# Editing a minibinder against a Kordiimonas lacus antitoxin domain

The target is an antitoxin Xre/MbcA/ParS-like toxin-binding domain-containing protein from Kordiimonas lacus, or possibly one domain of it. Its site combines an N-terminal loop with a neighbouring surface of helices.

Target sequence: MIEVPDMTPASNTRAATLILRLFSLWNLSNEIAYKLLGHSSKSTLQSWEKNSGELSISQSDLIRIGALLDIHAQLRTLFGSPENVYHWIHRDNSEFSGHSPLSVMMSGEDGIGQVRQYLSWSPKLGQFQG

The starting design, a helical minibinder of 68 residues: MTKAEERFERAAEKALEKLEKKGKLDEDDRALLRLVEFMIENKDKLNLLDAASIIGMKASDEIEEMLQ

Co-folded model of the target and the binder:
Amino acid sequence: MIEVPDMTPASNTRAATLILRLFSLWNLSNEIAYKLLGHSSKSTLQSWEKNSGELSISQSDLIRIGALLDIHAQLRTLFGSPENVYHWIHRDNSEFSGHSPLSVMMSGEDGIGQVRQYLSWSPKLGQFQG
Amino acid sequence: MTKAEERFERAAEKALEKLEKKGKLDEDDRALLRLVEFMIENKDKLNLLDAASIIGMKASDEIEEMLQ
Repeated sequence: MIEVPDMTPASNTRAATLILRLFSLWNLSNEIAYKLLGHSSKSTLQSWEKNSGELSISQSDLIRIGALLDIHAQLRTLFGSPENVYHWIHRDNSEFSGHSPLSVMMSGEDGIGQVRQYLSWSPKLGQFQG
Repeated sequence: MTKAEERFERAAEKALEKLEKKGKLDEDDRALLRLVEFMIENKDKLNLLDAASIIGMKASDEIEEMLQ
């Protein structure tokens, strides 16, 4: 993606708040959470939790946050219960060769993208599941 | 129209409707407007799913409500 206009501090705070809440609902350890964001350490994630000053969120972080929030939104479309929405990424899944979606999201160069792509077809497949 | 295009256009439309309804825009609203205008102008150069997700993250009350 080409470089987008600067985000305001309030917009950065909103992004951090939303993704931290999602990680809590997904019951992720801090280690898994910062690895999903592509961070090499948890220090960036810890600074977002403090929210004690101006947050600066890189474009690559924004893309990852947006992609993860999109996965959640798609799961809400597909499932009627919080249990399914928040447990799906942890369950071994035959569509991912018996691996969990979370393990796919953490692997390869675009594991998050693979899960997004799978879910984007699911509304059509929901017709056959019902 | 592709699914990515549909999602981008829906996200952009929702953001613009929110801003229109608000009327008097603060700095965050102006930043969102610049972002949406930039993305529309550069649509052919963008990953449209990523663009839609960024707009939603910044503007969507639905995302915030889902996480409450």

All structures and outcomes here are computed, with no experiment behind them. Each mutant is compared with the reference, the best design so far, and edits always refer to the binder.

## Contacts with the target's helices

What does L67T do in the binder's fourth helix? Leu67 lies against the target's Leu18, Arg21, Leu22, Leu25 and His72, and its backbone hydrogen-bonds to Arg21. The edit is predicted to be very damaging. No reliable binding pose emerges, probably because the shorter, more polar threonine fills this leucine-rich patch poorly.

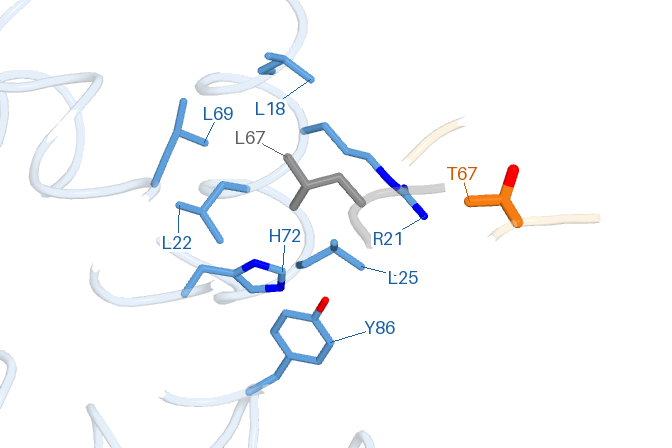
L67T laid onto the reference pose near Leu18, Arg21, Leu22 and His72, with the old side chain gray, the new one orange and target residues blue. Only one of the repeated predictions is pictured each time, with dashes for its possible hydrogen bonds; the discussion ignores those that don't recur across predictions.

How do S53W and M57R fare in the third helix? Ser53 sits on the target's Gly66 and hydrogen-bonds to Arg116. Met57 touches the target's Ala15, Leu62, Ile65 and Leu69, with a backbone hydrogen bond to Arg14. This mutant is expected to be a far weaker binder, and its placement is uncertain. Tryptophan may crowd a close approach, or arginine may bring charge into a nonpolar pocket.

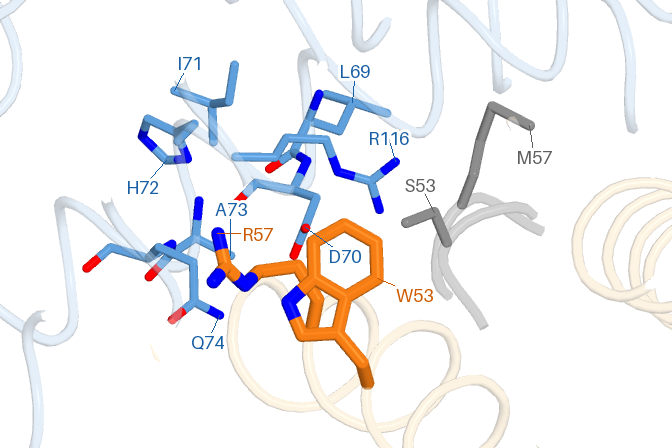
S53W and M57R laid onto the reference pose, with target residues including Leu69, Asp70 and Arg116.

What about L49T with A51W? Leu49 hydrogen-bonds through its backbone to the target's Arg116, while Ala51 has no consistent contact. The pair is predicted to be severely damaging, leaving no dependable model of the complex. The contacts offer little explanation, though a β-branched threonine or a bulky tryptophan could disturb the helix.

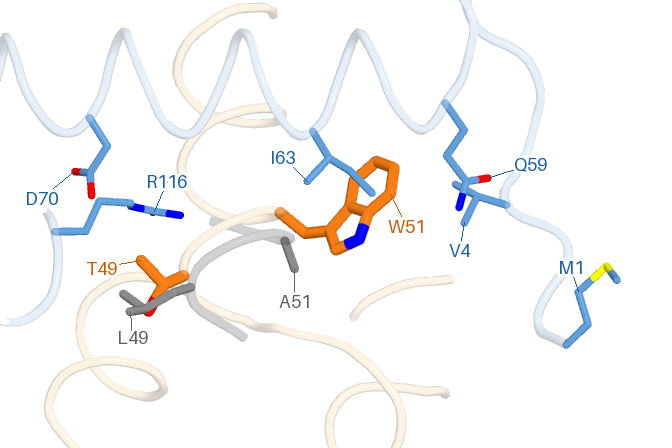
L49T and A51W, with the target's Met1, Val4, Ile63 and Arg116.

How does L49A behave alone? Here the only edit is to the leucine whose backbone meets the target's Arg116. A weaker binder is expected, although the drop is less severe. The pose is again unresolved. Alanine can make the same backbone bond, so that contact does not explain the loss.

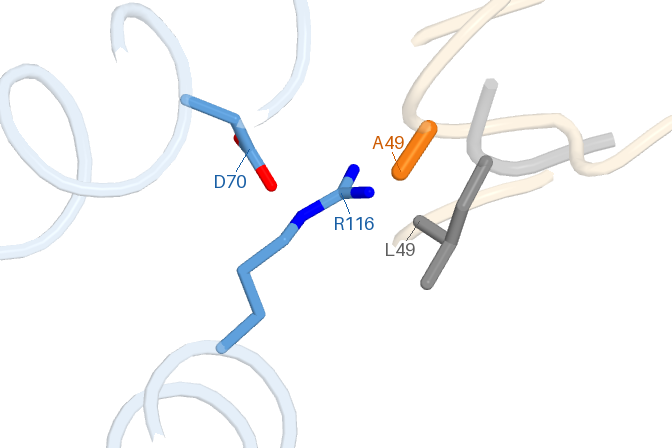
L49A beside the target's Asp70 and Arg116.

And L49W together with N42L? Besides replacing Leu49 near the target's Arg116, this changes Asn42, which rests on the target's Ile2. The combination is predicted to be highly damaging, with no trustworthy pose. Tryptophan may be too large here, but the edit at 42 could equally be responsible.

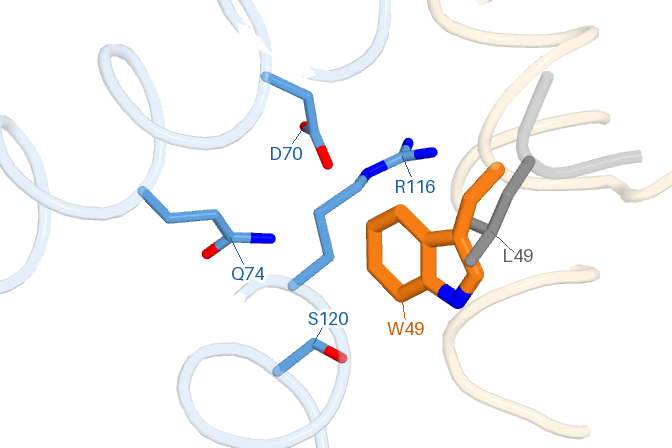
L49W with the target's Asp70, Gln74, Arg116 and Ser120.

## The binder's first and fourth helices

What follows from D61E and E64Y? Asp61 only grazes the target's Arg14, whereas Glu64 forms a salt bridge with it and leans on Leu18. The mutant is expected to bind much more weakly and cannot be placed with confidence. Losing the charge at 64 is a plausible cause, though it is not tested separately.

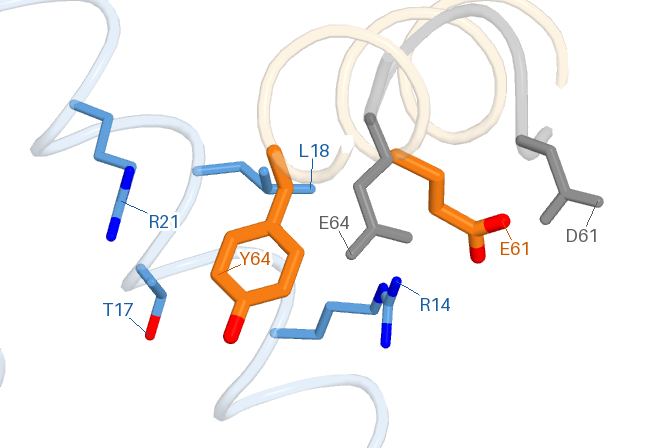
D61E and E64Y near the target's Arg14, Thr17, Leu18 and Arg21.

How does the interface take L46V and M66E? Leu46, in a loop, touches the target's Met1 and Ile2. Met66 lies along the target's His72, Ala73 and Arg76, with a backbone hydrogen bond to Arg76. Together the edits are predicted to be very damaging, and no clear pose results. Both give up nonpolar surface, which a possible attraction between glutamate and Arg76 apparently cannot offset.

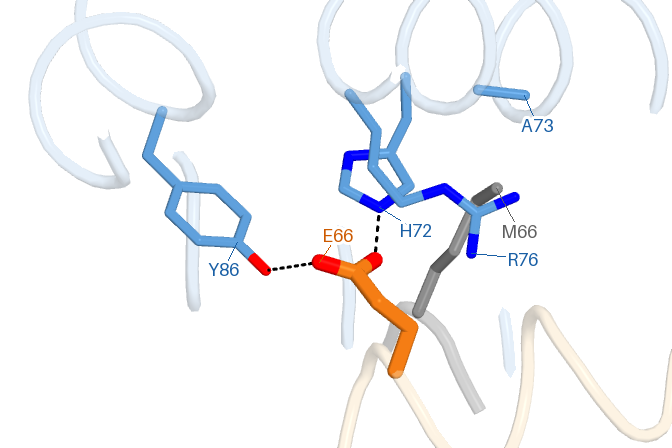
M66E with the target's His72, Ala73, Arg76 and Tyr86.

What happens with R7E and L67S? Arg7 forms a salt bridge with the target's Asp70, and Leu67 covers the patch around the target's Leu18 and Leu22. A far weaker binder is expected, with no settled pose. Glutamate could repel Asp70, and serine, like threonine, probably leaves the patch underfilled.

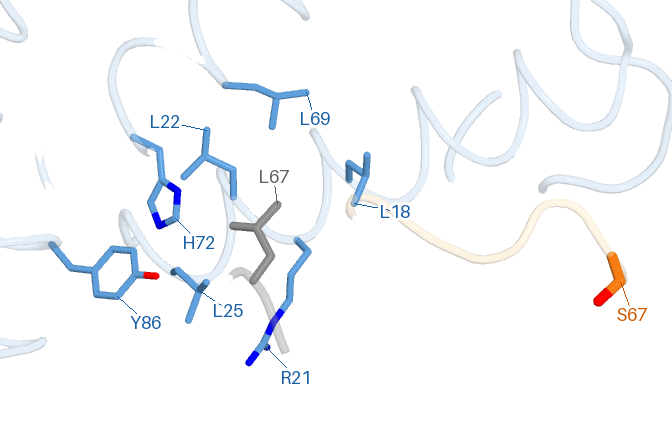
L67S laid onto the reference pose near the target's Leu18, Arg21, Leu22 and His72.

What does R7K do by itself? It puts another positive residue in place of the arginine paired with the target's Asp70. The edit is predicted to be strongly damaging, and the pose is unreliable. This design may depend on arginine's reach or hydrogen-bonding geometry as well as its charge.

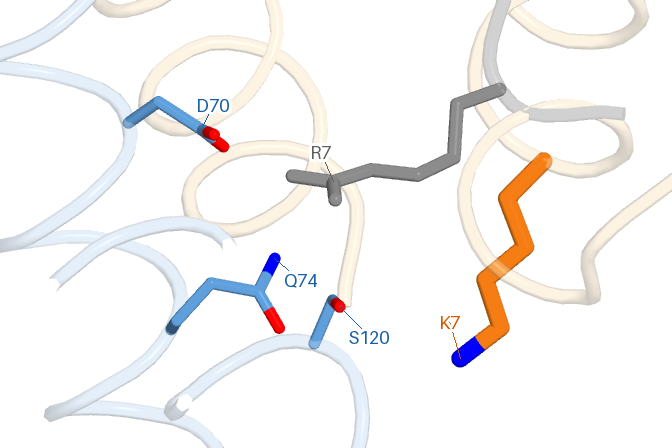
R7K laid onto the reference pose, with the target's Asp70, Gln74 and Ser120.

## Along the target's N-terminal segment

What comes of pairing L49A with K58F? The reference is still the starting design, where Leu49's backbone bonds to the target's Arg116, and Lys58 touches the target's Met7 and hydrogen-bonds to Ser11. This mutant is expected to be a much stronger binder and becomes the reference.

Ala49 keeps the backbone bond, while Phe58 nestles against the target's Met7, Ser11, Ala15 and Leu62. The binder's Glu27 and Asp28 now pack against the target's Thr8, and its Ala31 against Met7. Since L49A alone is unfavorable, the gain likely comes from the ring, which seems to tie the target's loop to its helices.

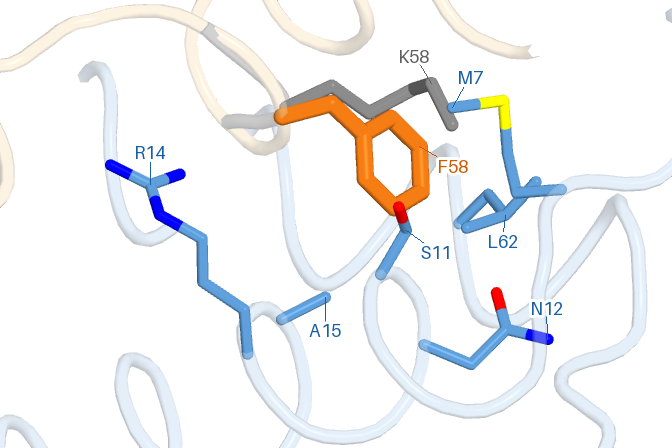
K58F among the target's Met7, Ser11, Ala15 and Leu62.

What is the effect of N47D? Asn47, in a binder loop, only brushes the target's Met1. The edit is predicted to be advantageous and is carried forward. Asp47 sits more fully against Met1. Its charge might suit the positive amino terminus, although no salt bridge is modelled.

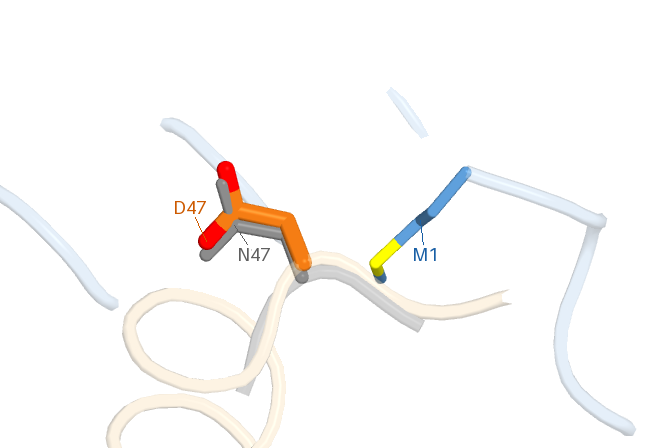
N47D beside the target's Met1.

How do D28F and F38K fare in the second helix? Asp28 touches and hydrogen-bonds to the target's Thr8, and Phe38 lies along the target's Ile2, Glu3, Val4 and Pro5. The mutant is expected to be a far weaker binder.

The pose shifts. Phe28 meets the target's Ser11 and Arg14, and Lys38 retains only Pro5. New contacts appear, such as the binder's Glu62 with the target's Ala73, but the binder's Ala31 and Leu35 leave Met7 and Val4, respectively. Either edit could loosen the hold on the target's loop.

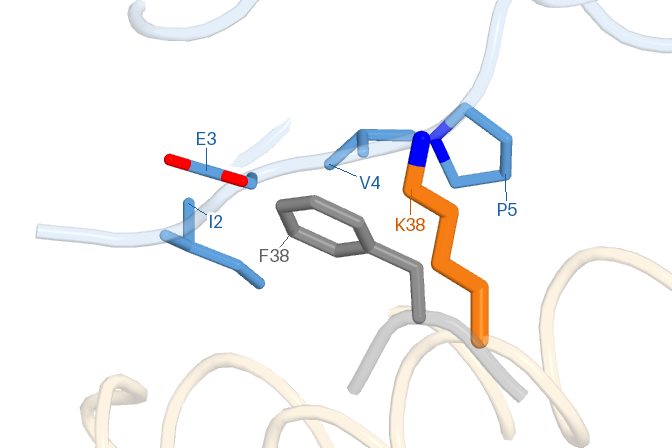
F38K with the target's Ile2, Glu3, Val4 and Pro5.

## The binder's second and third helices

What about S53A with M57D? Ser53 contacts the target's Gly66 and Arg116, and Met57 occupies the pocket lined by the target's Ala15, Leu62, Ile65 and Leu69. These edits are predicted to be very damaging, and no convincing pose remains. Alanine lacks serine's hydrogen-bonding hydroxyl, and burying aspartate is probably costly. Neither is tested alone.

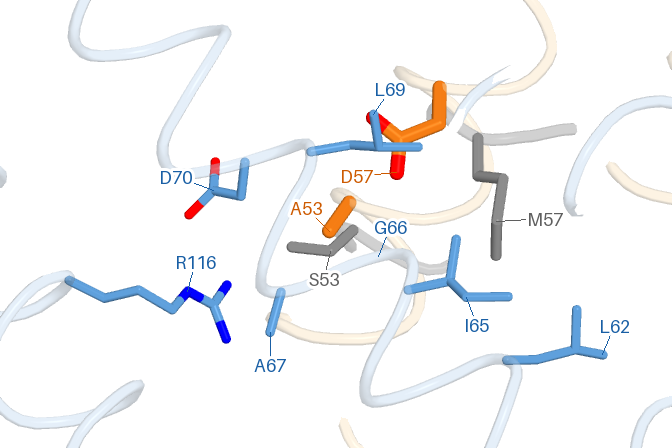
S53A and M57D near the target's Leu62, Ile65, Gly66, Leu69 and Arg116.

What do E27D and N42D change? Glu27 rests against the target's Thr8, and Asn42 against the target's Ile2. Binding is expected to be much weaker. Asp27 hardly reaches Thr8, while Asp42 still touches Ile2. The binder's Lys3 also loses the target's Ser120, and its Leu35 loses Val4. Shorter reach at 27 or a charge beside Ile2 may be to blame.

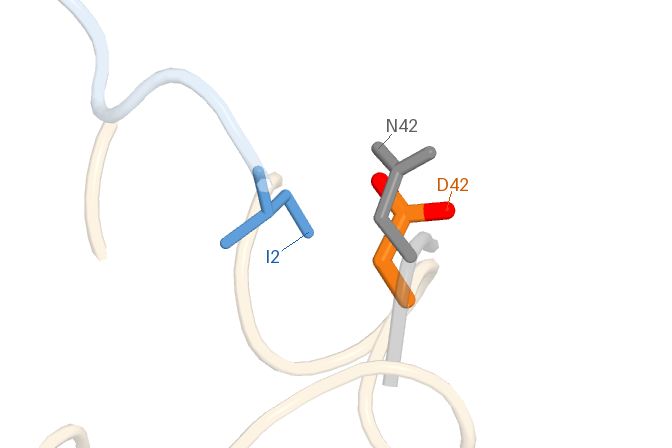
N42D beside the target's Ile2.

## Edges and centre of the interface

How does R7K fare alongside G56K in the current reference? Arg7 pairs with the target's Asp70 but also lies near the like-charged Arg116. Gly56 has no regular target contact. The pair is predicted to be advantageous, making this mutant the reference.

Lys7 gives up the salt bridge and just skims the target's Gln74, while Lys56 scarcely touches Arg14. Packing of the binder's Lys3 on Ser120 and its Ile63 on Leu18 is lost, so added contacts do not explain the gain. Replacing glycine may steady the third helix, or repulsion from Arg116 may ease. R7K is unfavorable in the starting design, so its effect may depend on context, or G56K may outweigh it.

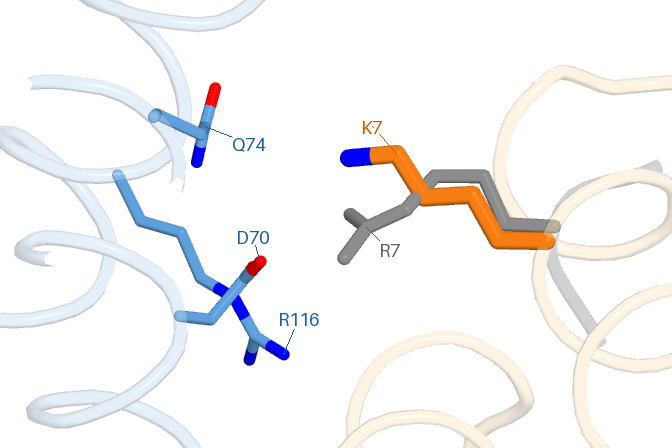
R7K with the target's Asp70, Gln74 and Arg116.

What does F58L do? Phe58 contacts the target's Met7, Ser11, Ala15 and Leu62. The mutant is expected to be a weaker binder, so the reference stays. Leu58 keeps Met7 and Ser11 and adds a backbone hydrogen bond to Arg14, but misses Ala15 and Leu62. The binder's Asp50 gains the target's Ile63, while several contacts with the target's loop fade. Leucine, like the original lysine, seems unable to span the pocket as the ring does.

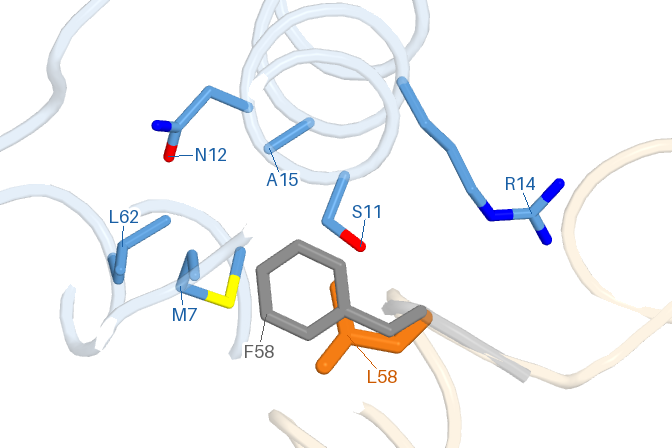
F58L among the target's Met7, Ser11, Ala15 and Leu62.

## What this target wants

The best design carries R7K, N47D, L49A, G56K and K58F. It has a confidently modelled interface and is expected to be a far stronger binder than the starting design.

Its sequence: MTKAEEKFERAAEKALEKLEKKGKLDEDDRALLRLVEFMIENKDKLDLADAASIIKMFASDEIEEMLQ

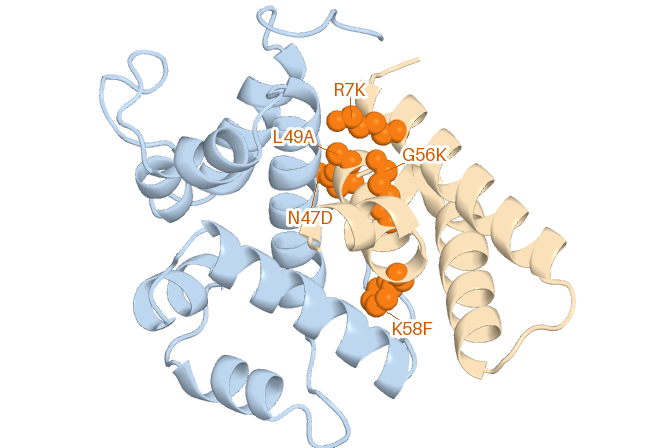
The final complex, with the target pale blue, the binder pale orange and side chains that differ from the start as orange spheres.

The predictions favor a binder that holds both the target's loop and its helices. The clearest preferences are phenylalanine at binder position 58, reaching from the target's Met7 to Leu62, and leucine at 67, against the target's Leu18 and Leu22. Aspartate is preferred to asparagine at 47, beside the target's Met1.

Evidence from paired edits is less direct. It favors keeping the binder's nonpolar Met57 and Met66 on the helices, and Phe38 and Leu46 on the loop. It also supports a small, hydrogen-bonding Ser53 near the target's Arg116, an acidic Glu64 opposite Arg14, and Glu27 and Asp28 at Thr8. Lys7 and Lys56 are favored only as a pair, and Ala49 only alongside Phe58.

The models argue against charged or small polar residues at the nonpolar anchors, and against assuming that a conservative edit is harmless or behaves alike in every design.